Side-chain preferences of a nanobody against an ABM domain-containing protein

A lone tryptophan marks the site considered here on the target, an ABM domain-containing protein. It belongs to a largely helical surface that mixes hydrophobic side chains with aspartates.

The target sequence is: MTAVQFVLIIHDVADYDAWKAVFDDAASLRRDAGELSYQVLCDDTDPNRVVHFSQWRSLAEARNFFESERLVEIRAHAGVESPAFLYLNQRASGDLRRSPTSLGVGAGRKQCAVEPGG

The binder, a nanobody (VHH), starts as: EVQLVESGGGLVQAGGSLRLFCAASGFTFSDYAMSWLRQAPGKRREWVALISASGDTVYADSVKDRFTISRDNAKNTVSLQMNSLKPEDTAIYFCARVDYLGGITRGGGDTYWGQGTQVTVSS

Predicted complex (target, then binder):
Amino acid sequence: MTAVQFVLIIHDVADYDAWKAVFDDAASLRRDAGELSYQVLCDDTDPNRVVHFSQWRSLAEARNFFESERLVEIRAHAGVESPAFLYLNQRASGDLRRSPTSLGVGAGRKQCAVEPGG
Amino acid sequence: EVQLVESGGGLVQAGGSLRLFCAASGFTFSDYAMSWLRQAPGKRREWVALISASGDTVYADSVKDRFTISRDNAKNTVSLQMNSLKPEDTAIYFCARVDYLGGITRGGGDTYWGQGTQVTVSS
């Protein structure tokens, strides 16, 4: 069974466009480290509260990337609690949109065949 | 060891110009975005300008069209050309390496590495 794994990071930024420029420049580094896909979200009342929500091949790879000696030292030197990181395993997912053809089959059902390992 | 050393600050009259420099060492300079932050007396540190690793520039609204950030990857330097200076630009200016996490915080953050250079604009 392969868990679907995510990282959620909350940034309080001074300027979204400045943050996004740095974020986009790092796309290849994140992909090579194991990031599969991402969403960038903003708080609806504070557009400079930015959420990077991403799917990763594994949380081990994500931790190796985000908890590198360089990044840990920067946070420890600054003495700050931000950004906030959550390393997440998906426990459930569902689709609550009505489907005209789903009445004869359980909605949101997936095959249960799960392959161990990679 | 990462080191950032700011220079070029000083006293200048309103309407004048000043160029700040930041010498970087201890990391692969061309891989990182760089930024300038400033802190005025009694105020929170604020972000001023950013230049990405690929050379894109972004400015705070308060300095747009007056300040120009640039970098020289051969010399491991970033600079800030400040024109049409106003008394409100008076601050300690800090050079910062910006990591891939977008470490530009709302308050000008804890991402800077230099000790700063004082800019004083008199009327």
């Amino acid at each position: 069974m392969t868990a679907v794994q995510f990282v959620l990071i909350i940034h309080d930024v001074a300027d979204y466009d400045a943050w996004k420029a740095v974020f986009d420049d790092a796309a290849s580094l994140r992909r090579d480290a194991g990031e599969l896909s991402y969403q960038v979200l903003c708080d609806d009342t504070d557009p400079n509260r930015v959420v990077h929500f991403s799917q990763w091949r594994s949380l081990a790879e994500a931790r190796n990337f985000f908890e590198s000696e360089r990044l840990v030292e920067i946070r420890a030197h600054a003495g700050v609690e931000s950004p906030a990181f959550l390393y997440l395993n998906q426990r459930a997912s569902g689709d609550l949109r009505r489907s005209p053809t789903s009445l004869g089959v359980g909605a949101g059902r997936k095959q249960c065949a799960v392959e161990p390992g990679g | 060891e990462v080191q950032l050393v700011e220079s070029g600050g000083g006293l200048v009259q309103a309407g004048g110009s000043l160029r700040l420099f930041c010498a970087a060492s201890g990391f692969t300079f061309s891989d990182y975005a760089m930024s300038w932050l400033r802190q005025a007396p009694g105020k929170r540190r604020e972000w001023v300008a950013l230049i990405s690793a690929s050379g894109d520039t972004v400015y705070a609204d308060s300095v747009k069209d007056r300040f120009t950030i640039s970098r020289d990857n051969a010399k491991n330097t970033v600079s800030l050309q400040m024109n049409s200076l106003k008394p409100e630009d008076t601050a300690i200016y800090f050079c910062a390496r910006v990591d891939y996490l977008g470490g530009i915080t709302r308050g000008g953050g804890d991402t800077y590495w230099g000790q700063g250079t004082q800019v004083t604009v008199s009327s």

Numbering runs sequentially along each chain, without an antibody scheme. All structures and effects on binding are computed predictions, and none is measured. Each step makes substitutions in the binder and is compared with the reference, the best design up to that point.

The first step, Y100L in CDR3, leaves predicted affinity about the same. Binder Tyr100 lies against target Ala26, Phe65 and Leu71 and hydrogen-bonds to the Phe65 backbone. Leucine gives up that bond and rests on target Arg70 and Leu71, so neither ring nor hydroxyl appears essential. The starting design remains the reference.

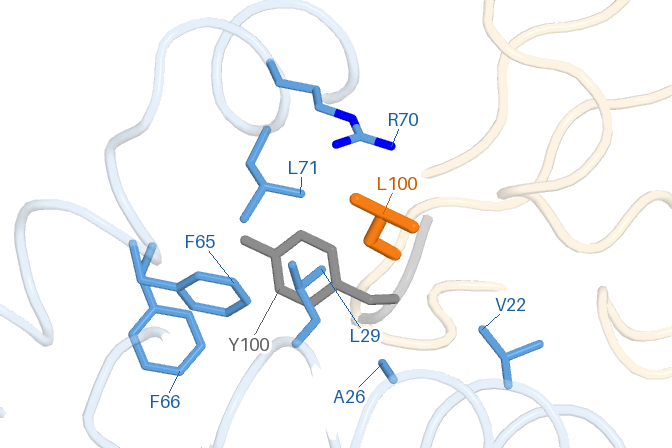
Y100L is shown with the old side chain in gray, the new one in orange, and target residues including Phe65, Arg70 and Leu71 in blue. Each close-up shows one of several predicted models, with close polar atoms joined by dashes; the text counts only contacts that most of the models share.

With V58A in CDR2, the design comes out behind in the prediction. The valine covers target Asp17 and Ala18, and shortening it plausibly removes useful packing. The variant cannot be placed reliably on the target, however, so this explanation is tentative. Valine stays.

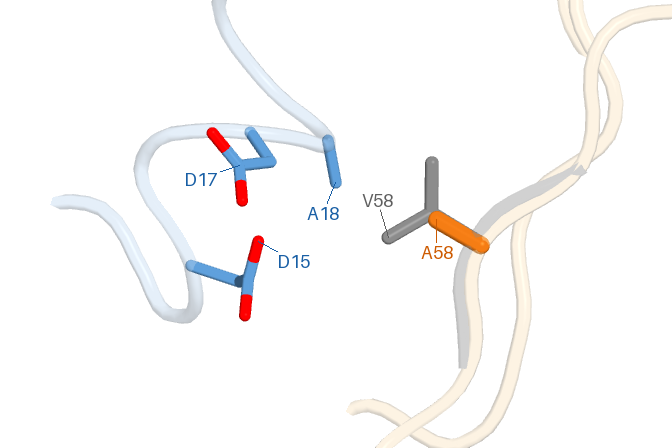
V58A, with the variant laid onto the earlier pose, beside target Asp15, Asp17 and Ala18.

Predicted affinity falls with Y100F/R106L in CDR3, and the pair is dropped. Phenylalanine trades the tyrosine's contacts for target Leu29, while leucine loses the arginine's salt bridge to target Asp46 and finds no lasting partner. The backbone hydrogen bond between binder Ile104 and target Ala14 also disappears. This step alone cannot apportion the loss.

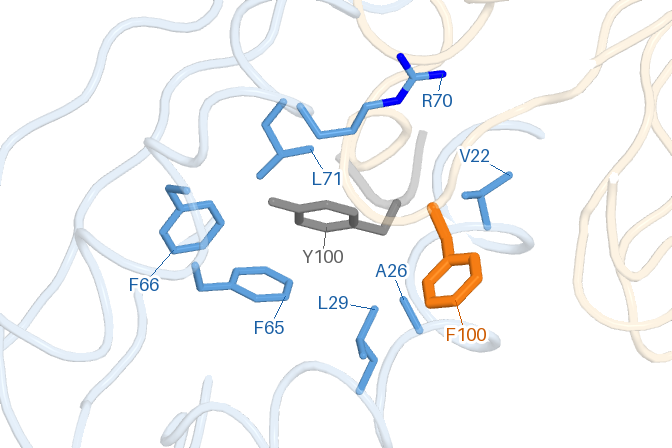
Y100F among target Ala26, Leu29, Phe65 and Leu71.

G102K in CDR3 makes the nanobody less likely to bind, by the model. The glycine only grazes target Val13, Trp19 and Val22, whereas lysine reaches target Ile74 in a shifted pose. Binder Ile104 gains contacts with target His11 and Trp19, but binder Tyr100 leaves target Leu71. A long, charged chain may be hard to accommodate in these mostly nonpolar surroundings, and it is not kept.

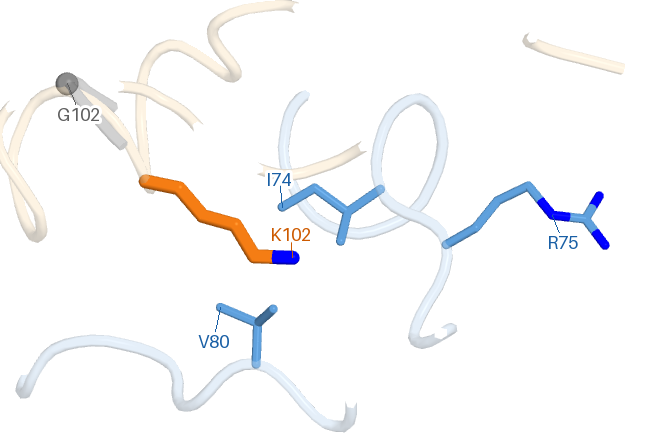
G102K, with the old binder laid onto the new pose, near target Ile74, Arg75 and Val80.

I104V, further along CDR3, comes out level in the prediction. Both residues touch target Ala18 and share a backbone hydrogen bond with target Ala14, against which valine also packs. Isoleucine's extra carbon seems to matter little while that main-chain pairing holds. The reference is unchanged.

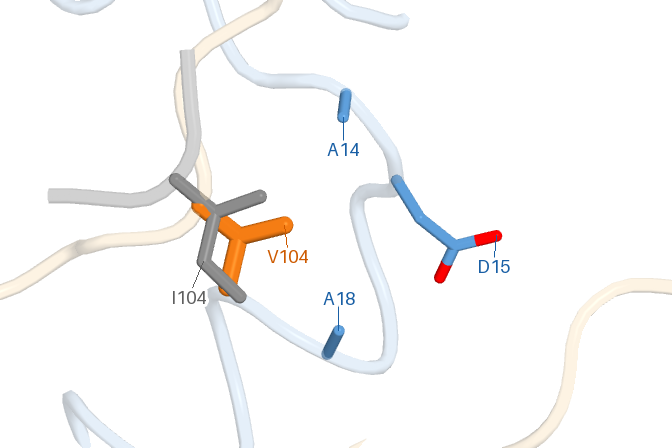
I104V next to target Ala14, Asp15 and Ala18.

D56R/T111G, spanning CDR2 and CDR3, comes out ahead in the prediction and becomes the reference. Neither original residue engages the target consistently. Arginine now lies on target Ala21 and forms a salt bridge with Asp24, while glycine just brushes target His77. Exchanging a negative charge for a positive one beside an acidic helix is a plausible benefit, but the step does not separate the two substitutions.

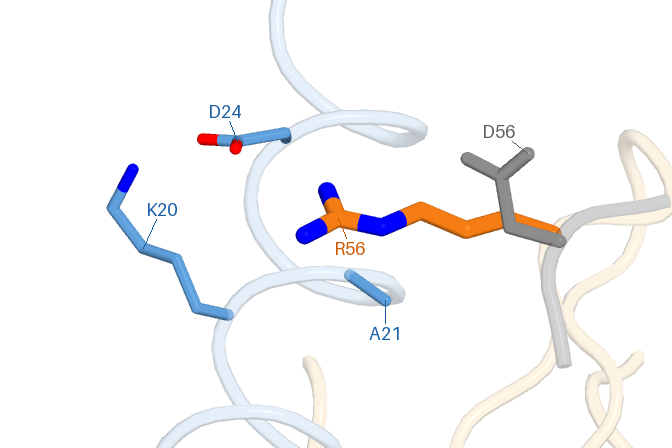
D56R with target Lys20, Ala21 and Asp24.

Predicted affinity holds steady with Y100W, so tyrosine stays. In this reference the tyrosine contacts target Leu29, Phe65, Arg70 and Leu71, of which tryptophan retains only Phe65. That the others can go without evident cost suggests a permissive position.

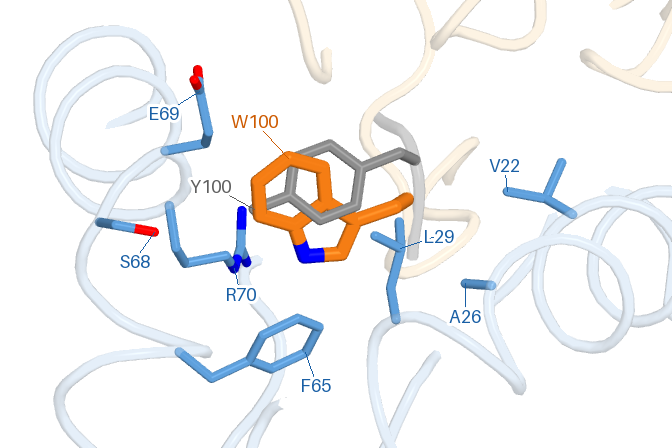
Y100W alongside target Leu29, Phe65 and Arg70.

S52E in CDR2 comes out far behind in the prediction and is discarded. The serine hydroxyl hydrogen-bonds to target Asp25. Glutamate would replace that small donor with a larger group bearing the same charge as the aspartate. Repulsion and crowding are likely causes, although the variant yields no dependable pose in which to check them.

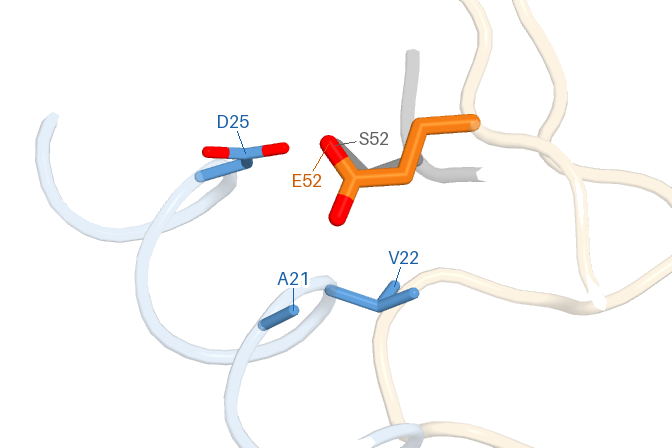
S52E near target Ala21, Val22 and Asp25.

Y32M in CDR1 leaves the design about as likely to bind, by the model. The tyrosine packs against and hydrogen-bonds to target Arg70, which methionine scarcely reaches. Either that interaction contributes little, or new packing of binder Ala33 on target Val22 and binder Tyr100 on target Ala26 compensates. The reference stands.

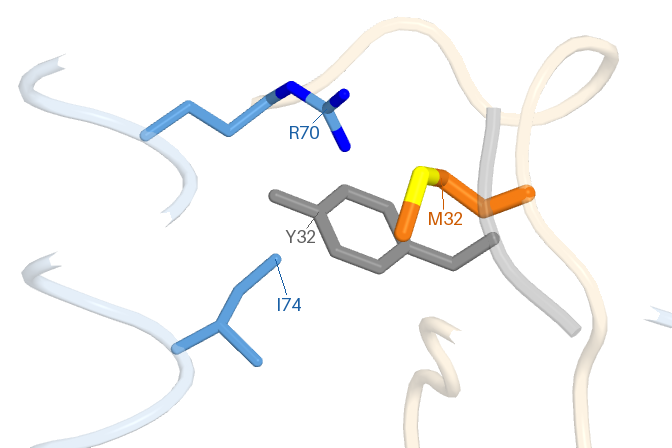
Y32M beside target Arg70 and Ile74.

With D110G in CDR3, predicted affinity rises, and the substitution is carried forward. The aspartate sits against target Ile74, whereas glycine only skims Ile74 and Ala78. Added contact therefore does not explain the gain. It may come from removing a carboxylate from a hydrophobic surface, or from giving the loop more freedom.

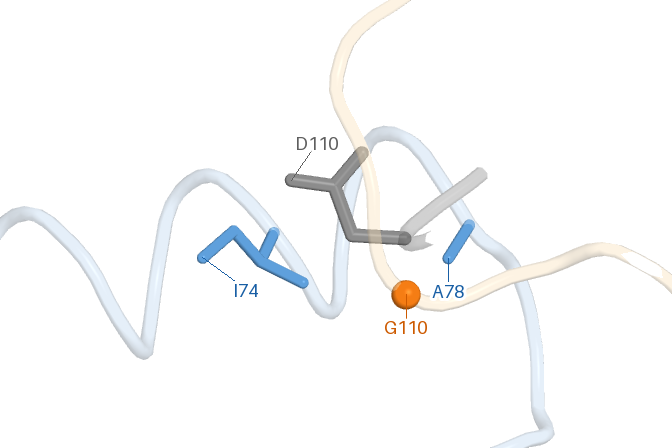
D110G with target Ile74 and Ala78.

R106L on its own makes predicted affinity fall sharply. In the current reference, binder Arg106 packs against target Asp12, pairs with its backbone, and forms salt bridges to both Asp12 and Asp46. Leucine keeps none of this, making only glancing contact with target Ala14 as the pose shifts. The arginine, which is retained, appears to anchor CDR3 to this acidic patch.

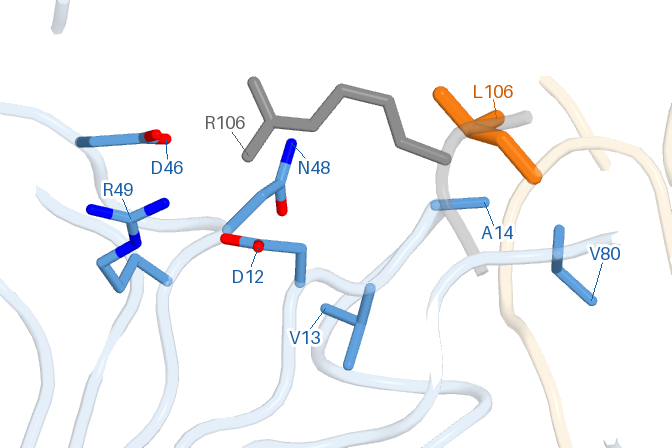
R106L among target Asp12, Ala14 and Asp46.

Y100W/R106Y is much less likely to bind, by the model, and is set aside. At binder position 100, either ring now merely grazes target Val22. Tyrosine at 106 abandons the aspartates for target Val80, the pose moves, and binder Ile104 loses its backbone bond to target Ala14. Since Y100W alone is neutral on an earlier reference, losing the arginine is the likelier cause.

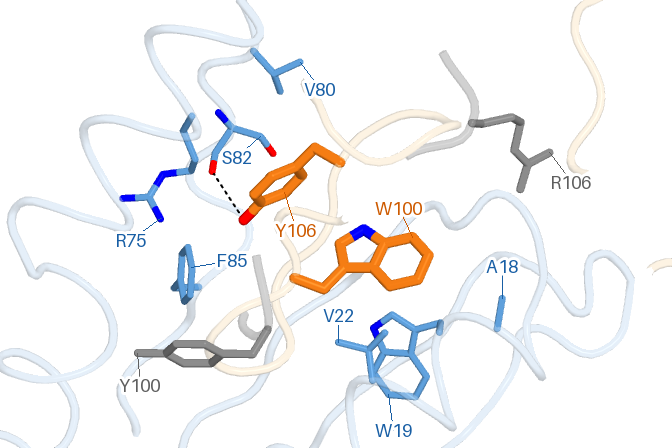
Y100W/R106Y with target residues including Trp19, Val22 and Val80.

V98W in CDR3 comes out behind in the prediction. Valine makes only faint contact with target Val22, while tryptophan spreads across Ala18, Trp19 and Val22. Meanwhile binder Ser52 parts from target Ala21, and binder Leu101 from target Phe65. The bulky ring seems to gain its contacts at the expense of packing elsewhere, and valine is kept.

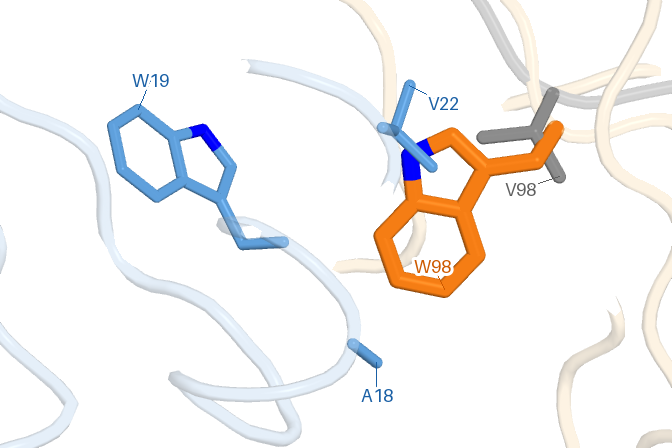
V98W beside target Ala18, Trp19 and Val22.

R56V makes no clear difference to predicted affinity, and arginine remains. In this reference the arginine rests on target Ala21 without its earlier salt bridge, and valine supplies the same contact. A positive charge thus looks optional here. Any earlier benefit at this position may owe more to packing or to removing the aspartate.

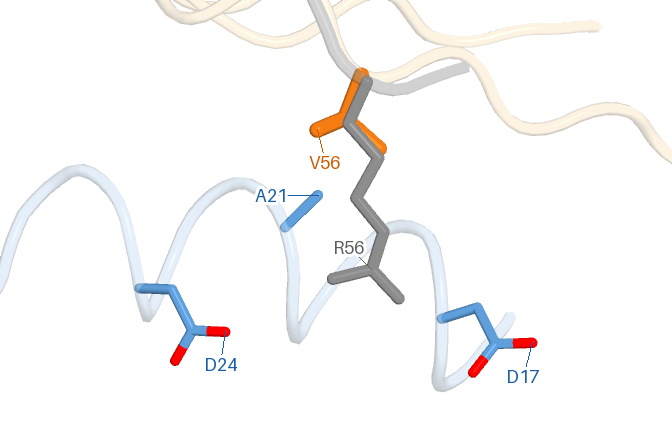
R56V near target Asp17, Ala21 and Asp24.

G102V is more likely to bind, by the model, and becomes the reference. Where glycine hardly reaches target His11, Val13 and Trp19, valine settles against target Ile74 and Pro83. Binder Tyr112 also gains a hydrogen bond to target Glu73. Lysine reaches Ile74 too, on the starting design, so the advantage probably lies in filling this space with a compact, uncharged group.

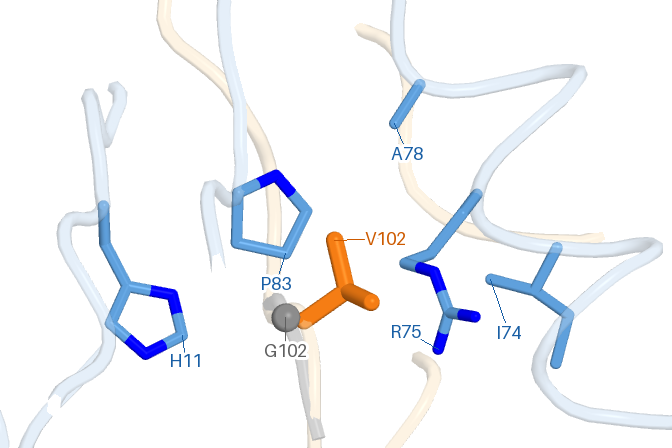
G102V among target His11, Ile74 and Pro83.

Predicted affinity falls with R106I, which is not adopted. Isoleucine preserves both the packing and the backbone bond at target Asp12, but cannot form the salt bridges to Asp12 and Asp46. Binder Trp47 also loses contact with target Ala14. With so much else intact, the result points to the arginine's charge as important in itself.

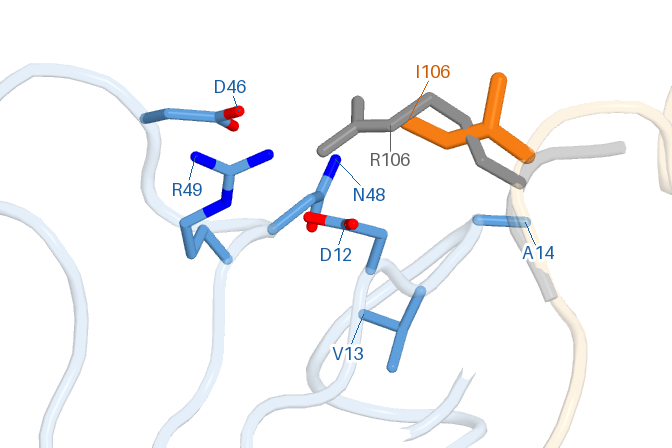
R106I next to target Asp12, Ala14 and Asp46.

V58A/I104L comes out behind in the prediction, leaving the reference in place. Alanine still touches target Asp17 and Ala18, and leucine keeps the backbone bond to target Ala14 while moving its packing from Ala14 to Ala18. Binder Leu50 loses target Val22, and binder Tyr112 its bond to target Glu73. The decline agrees with V58A alone, so the effect of leucine is unresolved.

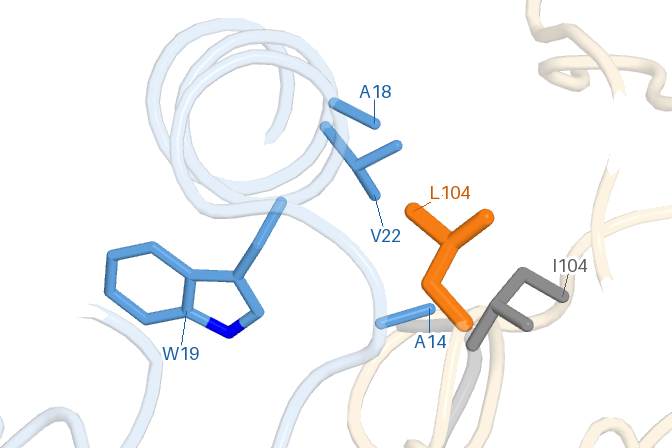
I104L with target Ala14, Ala18, Trp19 and Val22.

G109H in CDR3 is level with the reference in the prediction and is not carried forward. Glycine lightly brushes target Ala78, and histidine finds no consistent partner. Binder Val102 gains contact with target Arg75 as binder Tyr112 loses its bond to target Glu73. Position 109 appears peripheral.

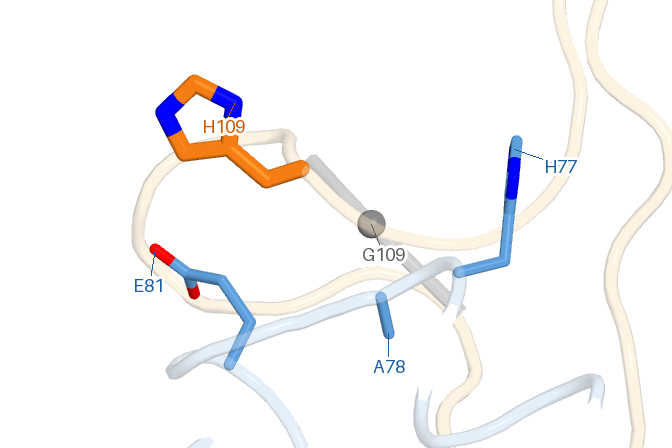
G109H near target His77, Ala78 and Glu81.

The best design of the series carries D56R/G102V/D110G/T111G. It comes out far ahead of the start in the prediction, with a confidently modelled interface.

Its sequence is: EVQLVESGGGLVQAGGSLRLFCAASGFTFSDYAMSWLRQAPGKRREWVALISASGRTVYADSVKDRFTISRDNAKNTVSLQMNSLKPEDTAIYFCARVDYLVGITRGGGGGYWGQGTQVTVSS

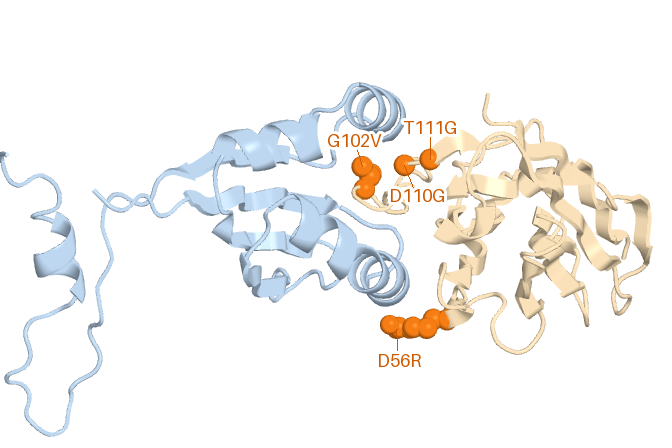
The whole final complex, with the target in pale blue, the binder in pale orange, and side chains that differ from the start as orange spheres.

Against this target, the predictions favor polar partners for the aspartates and compact nonpolar packing elsewhere. The clearest preferences are binder Arg106, bridging target Asp12 and Asp46, and a small hydrogen-bond donor at binder position 52, which joins Ala53 and Ser54 around target Asp25. Valine suits binder position 102 against target Ile74 and Pro83, and positions 58 and 98 along the helix bearing target Trp19. Isoleucine or valine serves at 104, where the backbone pairs with target Ala14. Glycine is favored over aspartate at 110, as is arginine or valine at 56 together with glycine at 111 over the starting pair. Binder positions 32, 100 and 109 tolerate the single substitutions tried. The predictions argue against an uncharged residue at 106, glutamate at 52, lysine at 102, a bulky ring at 98 and shortening the side chain at 58.